Fitting a Minibinder to a Polyphosphate Kinase-2-Related Domain

A site that combines exposed strand backbone, nonpolar side chains and charged loops poses a chemical problem: a binder must satisfy hydrogen-bonding groups while covering greasy surfaces without stranding a charge. Here the site belonged to a bacterial polyphosphate kinase-2-related domain-containing protein, and the binder had 82 residues. All structures and outcomes were computed, and none was confirmed by experiment.

Target sequence: MLTGLNPAGVAVTGFKAPAGPEAQHDYLWRVHQVCPARGQIAVFNRSHYEDVLVVRVKKFVPDAVWRRRYEHIRNFERMLADEGTAVVKCFLHVSKREQAVRFQERLDDPEKRWKFRIGDLDDRALWPKFQRAYQDAIRETSTAAAPWYVVPADSNSRRNLAVAKILLGTLRRLDPKIPPPEPGLDDVTIG

Starting binder: MDDLDRDDLYERYDRDGRDGSLRLGSTVTVFIHPDEDNRPYFRRNIPRIALRILRALARFYDDDDDDDDDDVEEFLAAAEEE

Backbone model:
Amino acid sequence: MLTGLNPAGVAVTGFKAPAGPEAQHDYLWRVHQVCPARGQIAVFNRSHYEDVLVVRVKKFVPDAVWRRRYEHIRNFERMLADEGTAVVKCFLHVSKREQAVRFQERLDDPEKRWKFRIGDLDDRALWPKFQRAYQDAIRETSTAAAPWYVVPADSNSRRNLAVAKILLGTLRRLDPKIPPPEPGLDDVTIG
Amino acid sequence: MDDLDRDDLYERYDRDGRDGSLRLGSTVTVFIHPDEDNRPYFRRNIPRIALRILRALARFYDDDDDDDDDDVEEFLAAAEEE
């Protein structure tokens, strides 16, 4: 028996730098293409928020351009919610100290060293700018229809449990209620 | 900065999202579009749906350890008994 959500219908998208047709369209075009059909779920790793995060921090466009995007995103997510798609957003926050621990673990383990790049230190130096970009994105786009959750992620097991609690609560709120019947039905007679 | 430098920055952005590089911060977005015509199955299966989403998300975590998910599975199993 099929669910109101297709059991096999969790689609996963990881967003990279725009390429090919993606670069020829607005920044929401490729995002909208992978939003879920009725009965489906979509999970994004990274998202349209990179267009107010890395794009802002690394100055890929002038400030006036990304500053307009918060309103675009609010309206886009509101439209999805109005049309029946629930949106839940999680910021998985790793502390600066914990990032250093994880970098060191990569350097110390010969099977993990290939994951480390010198440029990762350049990105770490941008920590305050990224943190401000995340703060602004959350402040500007968290709404009742499309809430943000800040999830402490220094512990993987605690991160997983917190996300599970968020998802369970969200799914329970989506449990639609039976509509009330039309008034006066107790008096109805069928000839 | 020439076009090659810009392309390098975009490639590093892709690499960080795919190669398991540690992130200064990351976002995960979940979109849920219910089919209103199958409400009873949805209601009965909420913890299983949550678990399927969590397992899909696990593909994106930069976790080299098999972290113990027993707490998550216990939490969701208890929710099923309601």
């Amino acid at each position: 028996m099929l669910t109101g959500l297709n059991p096999a219908g969790v689609a996963v998208t990881g967003f990279k730098a725009p390429a090919g047709p993606e670069a020829q369209h607005d920044y929401l075009w490729r995002v909208h293409q992978v939003c879920p059909a009725r009965g489906q779920i979509a999970v994004f790793n990274r998202s349209h928020y990179e267009d107010v995060l890395v794009v802002r921090v690394k100055k890929f466009v002038p400030d006036a351009v990304w500053r307009r995007r918060y309103e675009h995103i609010r309206n886009f997510e509101r439209m999805l919610a109005d049309e029946g798609t629930a949106v839940v957003k999680c910021f998985l926050h790793v502390s600066k100290r914990e990032q250093a621990v994880r970098f060191q673990e990569r350097l110390d383990d010969p099977e993990k060293r290939w994951k480390f790049r010198i440029g990762d230190l350049d990105d770490r130096a941008l920590w305050p700018k990224f943190q401000r970009a995340y703060q602004d994105a959350i402040r500007e786009t968290s709404t009742a229809a499309a809430p943000w959750y800040v999830v402490p992620a220094d512990s993987n097991s605690r991160r997983n449990l917190a996300v599970a609690k968020i998802l369970l609560g969200t799914l329970r709120r989506l449990d639609p209620k039976i509509p009330p019947p039309e008034p006066g039905l107790d008096d109805v007679t069928i000839g | 900065m020439d076009d090659l430098d810009r392309d390098d920055l975009y490639e590093r952005y892709d690499r960080d999202g795919r190669d398991g590089s540690l992130r200064l911060g990351s976002t995960v977005t979940v979109f849920i579009h219910p089919d209103e015509d199958n409400r009873p199955y949805f209601r009965r299966n909420i913890p299983r749906i949550a678990l399927r989403i969590l397992r899909a998300l696990a593909r994106f975590y930069d976790d080299d350890d098999d972290d113990d998910d027993d707490d998550v599975e216990e939490f969701l199993a208890a929710a099923e008994e309601e």

The binder's strand, residues 25 to 33, paired with target backbone on both sides, and its three helices covered the surrounding surface. Every mutation below was made in the binder.

The variant combining leucine 24 to phenylalanine with alanine 79 to proline had a predicted grip no tighter or looser than the starting design's. The new ring, just before the strand, kept contact with target Trp127 and Phe130 and added Gln131 and Tyr134. In the third helix, proline lost alanine's contact with target Leu168, so a gain and a loss may have cancelled.

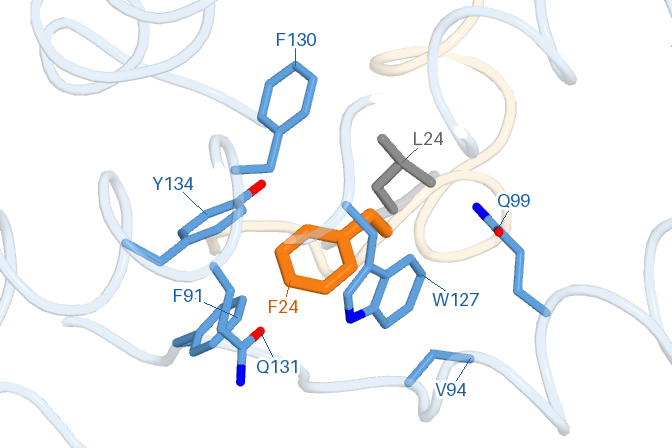
Leucine 24 to phenylalanine near target Trp127, Phe130 and Tyr134, with the old side chain gray, the new one orange and target residues blue. Each close-up shows one of several predicted models, with close polar atoms joined by dashes; a bond that most other predictions lack is treated as absent in the text.

Aspartate 63 to glutamate with phenylalanine 75 to tyrosine was computed to be equivalent to the starting design. The longer loop acid lost its bonds to target Asn156 and Arg159, while tyrosine covered the same target residues as phenylalanine, including Leu161 and Leu168.

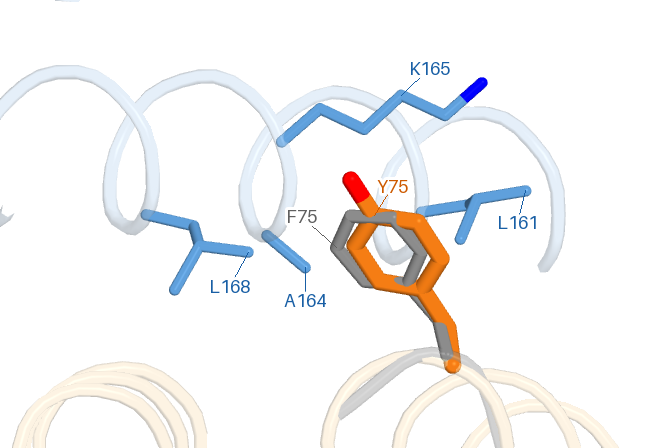
Phenylalanine 75 to tyrosine beside target Leu161, Ala164, Lys165 and Leu168.

With asparagine 38 to alanine and alanine 50 to arginine, predicted binding deteriorated. Position 38 made no lasting contact either way. In the second helix, Ala50 had only grazed target Leu167 and Leu171, whereas arginine reached Leu168 and the backbone of Ala164. A long, charged side chain may have suited this nonpolar face poorly.

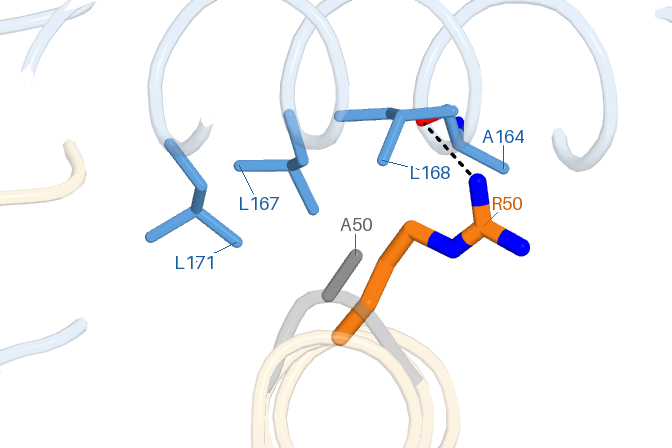
Alanine 50 to arginine near target Ala164, Leu167, Leu168 and Leu171.

Given arginine 15 to aspartate, phenylalanine 31 to isoleucine, arginine 39 to tyrosine and arginine 52 to phenylalanine, the binder was expected to bind no differently. Aspartate turned a repulsion from target Arg117 into a salt bridge, and Phe52 found target Leu5. However, isoleucine lost the ring's contacts with target Cys35 and Leu80, and Tyr39 dropped a hydrogen bond to target Lys177.

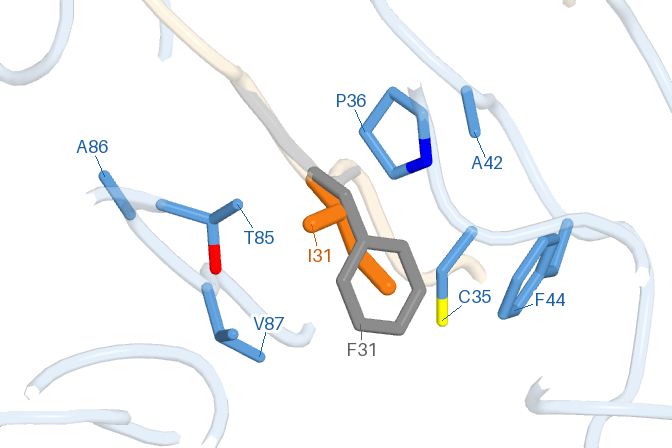
Phenylalanine 31 to isoleucine among target Pro36, Phe44, Thr85 and Val87.

The variant with tyrosine 13 to tryptophan, aspartate 14 to glutamate, alanine 50 to glutamate and isoleucine 53 to valine had a far looser predicted grip. In the first helix, tryptophan spread onto target Ala17 and Pro18, and Glu14 exchanged a hydrogen bond to target Ala17 for a salt bridge with Lys16. Valine shifted from target Ile41 to Val10 and Val43. Glu50 placed a charge against target Ala164, a plausible but unisolated cost.

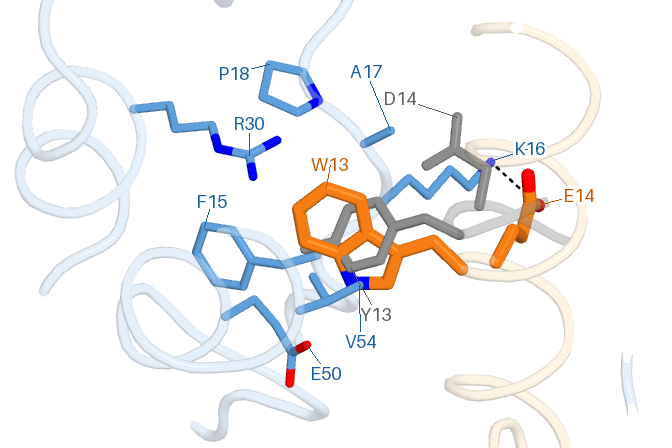
Tyrosine 13 to tryptophan and aspartate 14 to glutamate near target Lys16, Ala17, Pro18 and Val54.

Valine 28 to histidine with phenylalanine 31 to leucine was predicted to bind more strongly than the starting design. Both strand positions kept their backbone pairing. Histidine retained valine's contact with target Leu92 and added a hydrogen bond to Asn45, apparently suiting a partly polar spot. Leucine touched less of the target than phenylalanine but still met Pro36, Ala42, Phe44 and Thr85. Their separate contributions were unknown, and both were carried forward in the best design so far.

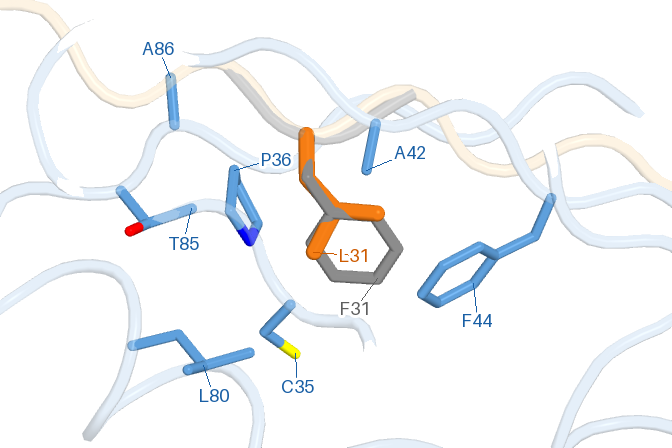
Phenylalanine 31 to leucine beside target Pro36, Ala42, Phe44 and Thr85.

Relative to that design, modelled binding deteriorated with arginine 23 to glycine and leucine 31 to tyrosine. Glycine gave up a salt bridge to target Glu50 and packing on Phe130, though it gained a backbone bond to Gln99. Tyrosine reached target Leu80 and Val87, but may have brought its hydroxyl into unfavorably nonpolar surroundings.

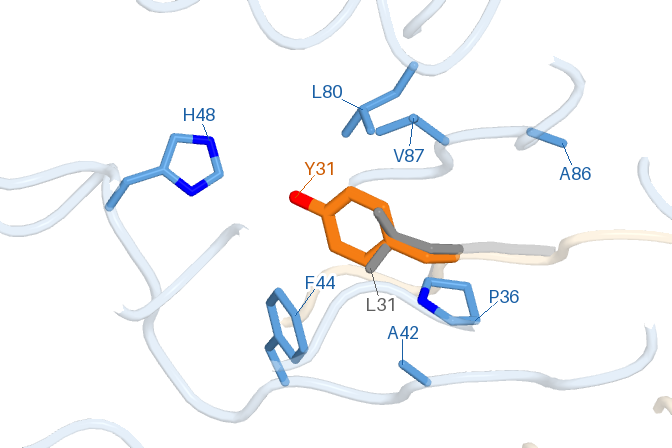
Leucine 31 to tyrosine near target Pro36, Phe44, Leu80 and Val87.

A binder carrying tyrosine 41 to tryptophan and phenylalanine 60 to glutamine was expected to bind about as well as the best design so far. Tryptophan made new contacts with target Pro7 and Ala8. Glutamine covered less surface than phenylalanine and hydrogen-bonded to target Asn45, but binder His28 lost its bond there, suggesting a mere exchange of partners.

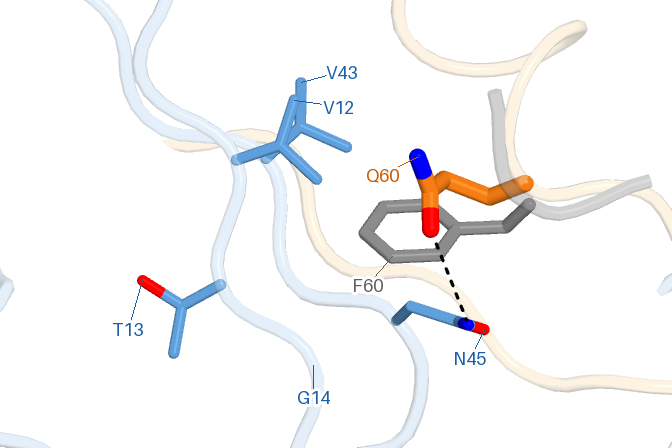
Phenylalanine 60 to glutamine beside target Val12, Gly14 and Asn45.

The predicted grip loosened with tyrosine 10 to methionine, tyrosine 13 to tryptophan, alanine 50 to methionine and tyrosine 61 to asparagine. Met10 left target Lys16, Ala17 and Pro18, and Trp13 lacked tyrosine's hydrogen bonds to target Phe15 and Asn45. Asn61 only brushed target Leu92 and Arg159. Met50 added nonpolar contacts, but these evidently did not rescue the combination.

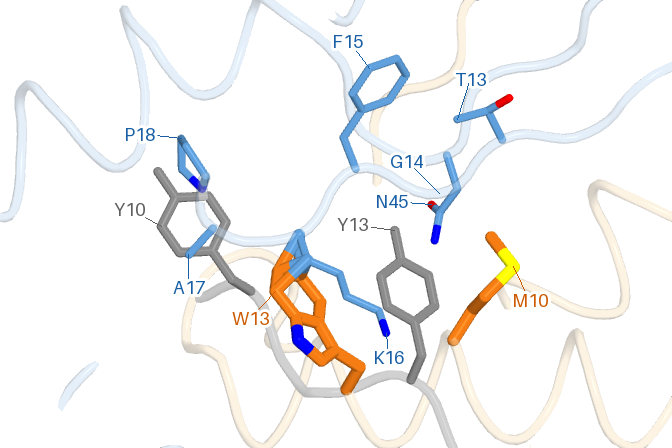
Tyrosine 13 to tryptophan and tyrosine 10 to methionine near target Phe15, Lys16, Ala17 and Asn45.

Leucine 4 to glutamate, tyrosine 10 to leucine, phenylalanine 42 to tyrosine and tyrosine 61 to tryptophan together matched the best design so far in predicted strength. Position 4 stayed off the interface, and Leu10 moved to target Trp114. Both new rings kept most or all of their predecessors' partners, with Tyr42 adding a hydrogen bond to the backbone of target Leu171 and Trp61 reaching target Asn160.

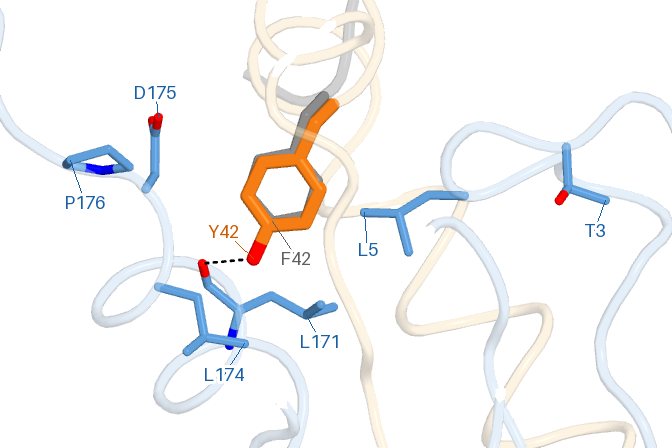
Phenylalanine 42 to tyrosine beside target Leu171, Leu174 and Asp175.

Computed binding persisted unchanged with leucine 9 to arginine, arginine 12 to phenylalanine, histidine 28 to asparagine and threonine 29 to glutamine. Positions 9 and 12 lost their steady contacts. On the strand, asparagine preserved the hydrogen bond to target Asn45, and glutamine added one to Ser47, perhaps compensating.

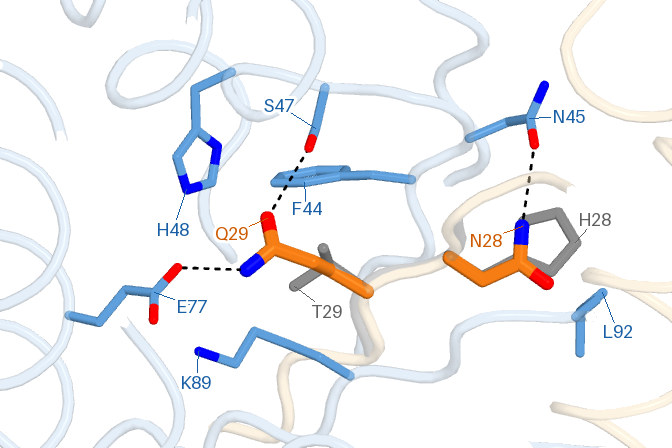
Threonine 29 to glutamine and histidine 28 to asparagine near target Phe44, Asn45, Ser47 and Lys89.

Given proline 47 to arginine and arginine 52 to lysine, the binder was expected to bind no differently. These second-helix positions had only skimmed the target, near Leu168 and Val10 respectively, and neither replacement made a firm contact.

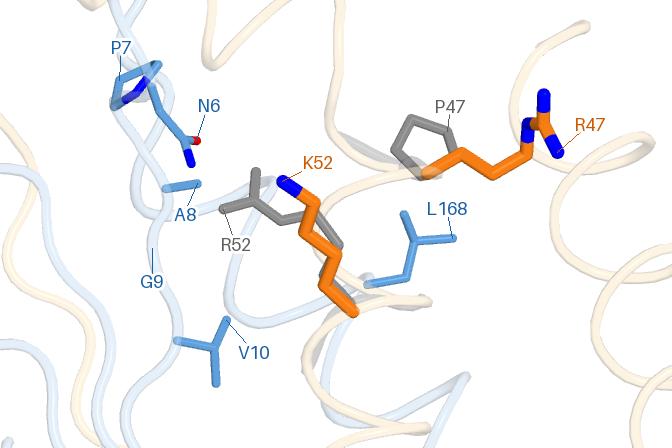
Arginine 52 to lysine and proline 47 to arginine near target Ala8, Val10 and Leu168.

The variant with glutamate 11 to glutamine and arginine 43 to glutamine gripped about as tightly as before in the prediction. Position 11 remained peripheral. Gln43 replaced a salt bridge to target Asp175 with a hydrogen bond, suggesting that the charge was dispensable.

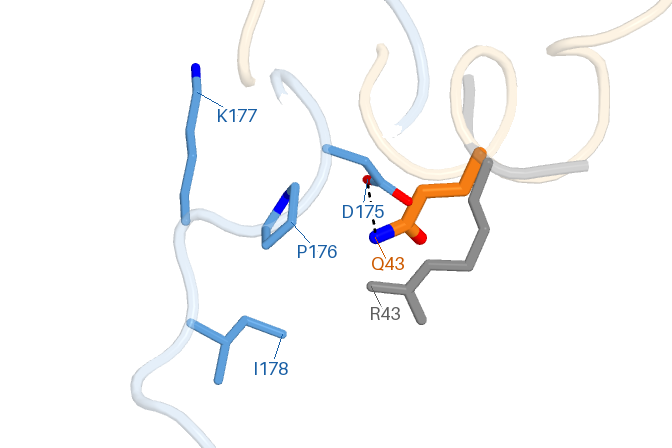
Arginine 43 to glutamine beside target Asp175 and Pro176.

Leucine 9 to phenylalanine, leucine 31 to valine, phenylalanine 42 to isoleucine and leucine 54 to valine gave weaker predicted binding than the best design so far. Phe9 kept leucine's packing partners but lost a backbone bond to target Arg46. Val31 exchanged target Ala42 for Val87, Val54 lost target Val163, and Ile42 withdrew from target Leu171 through Pro176. The smaller side chains probably left nonpolar surface uncovered.

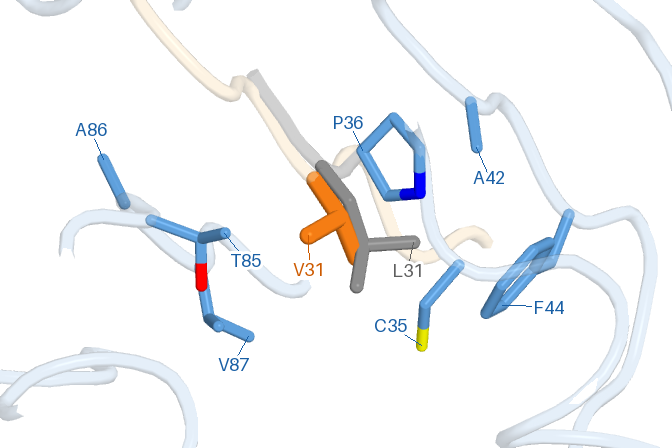
Leucine 31 to valine among target Pro36, Ala42, Phe44 and Val87.

Modelled binding deteriorated with tyrosine 13 to tryptophan, arginine 23 to methionine, phenylalanine 42 to valine and glutamate 82 to aspartate. Trp13 and Val42 made no steady contacts where the old rings had been well engaged. Methionine touched target Trp127 but could not replace the salt bridge to Glu50. Asp82 kept its pairing with target Arg172.

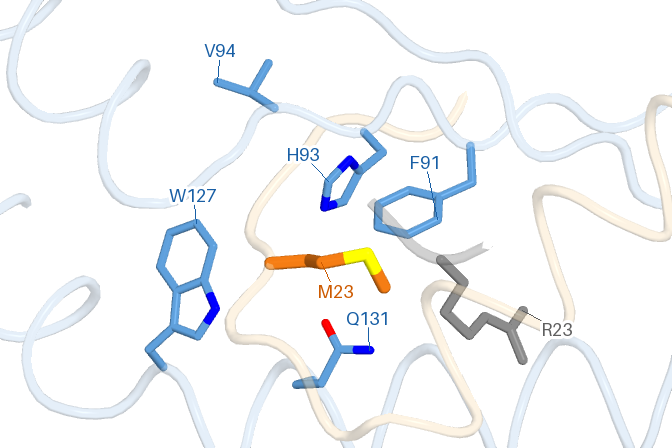
Arginine 23 to methionine near target Trp127, with the old binder laid onto the new pose.

With leucine 24 to valine, leucine 57 to tyrosine, tyrosine 61 to valine and glutamate 82 to aspartate, the binder was expected to bind worse. Val24 lost target His93, and Tyr57 moved from target Val43 to Leu92 and Val163. Positions 61 and 82 kept their partners, so the contacts did not clearly explain the decline.

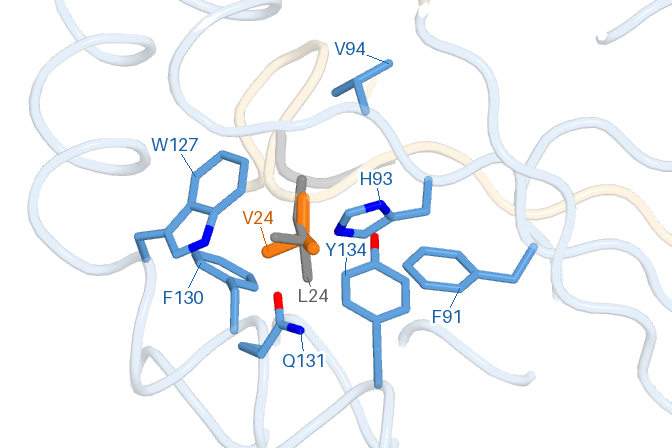
Leucine 24 to valine among target Phe91, His93, Trp127, Phe130 and Tyr134.

The variant with threonine 27 to proline, phenylalanine 42 to tyrosine, isoleucine 46 to alanine and leucine 54 to phenylalanine had a tighter predicted grip. Proline kept the backbone bond to target Arg46 and added packing on Arg46 and Tyr49 to that on Tyr134 and Trp148, so its ring seemed to suit this aromatic corner. Phe54 lay against target Asn160 and Val163. Tyr42 and Ala46 touched less than their predecessors, while binder Pro47 and Ala50 settled onto target Leu168 and Leu167. No single mutation could be credited, and all four were kept.

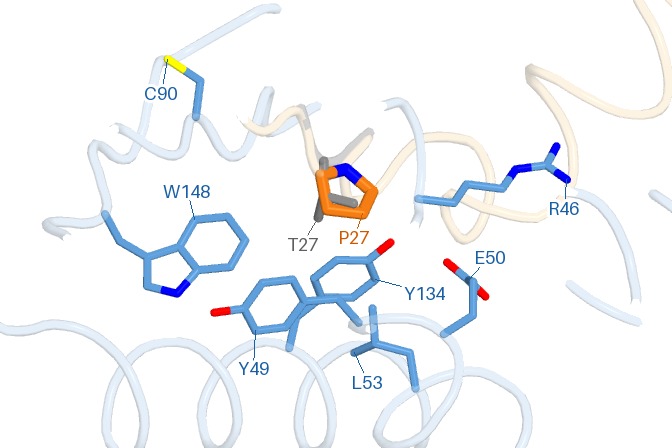
Threonine 27 to proline beside target Arg46, Tyr49, Tyr134 and Trp148.

This design, carrying Pro27, His28, Leu31, Tyr42, Ala46 and Phe54, was the best overall, with a confidently modelled interface and stronger predicted binding than the start.

Final binder: MDDLDRDDLYERYDRDGRDGSLRLGSPHTVLIHPDEDNRPYYRRNAPRIALRIFRALARFYDDDDDDDDDDVEEFLAAAEEE

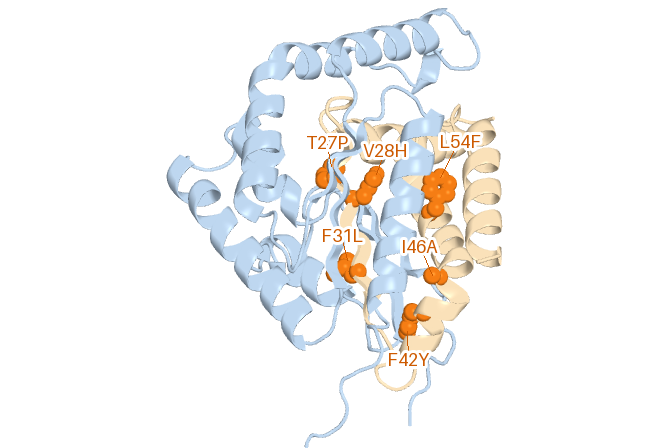
The final complex, with the target pale blue, the binder pale orange and side chains that differ from the start as orange spheres.

The predictions favored a binder anchored by the backbone pairing of residues 25 to 33, with proline at 27 against the target's aromatic corner, a hydrogen-bonding side chain at 28 for target Asn45, and leucine at 31. Around this strand they favored a sizeable nonpolar residue at 24 for target Trp127 and Phe130, aromatic rings at 42, 54 and 61, and small residues at 46 and 50 facing the target's leucine-rich helix. Changes at 43, 47 and 52 were tolerated.

The predictions argued against enlarging or charging binder position 50, placing tryptophan at 13, removing Arg23, using tyrosine or valine at 31, and shrinking the rings at 42 and 61. Because mutations always came in groups, each of these preferences remained an inference.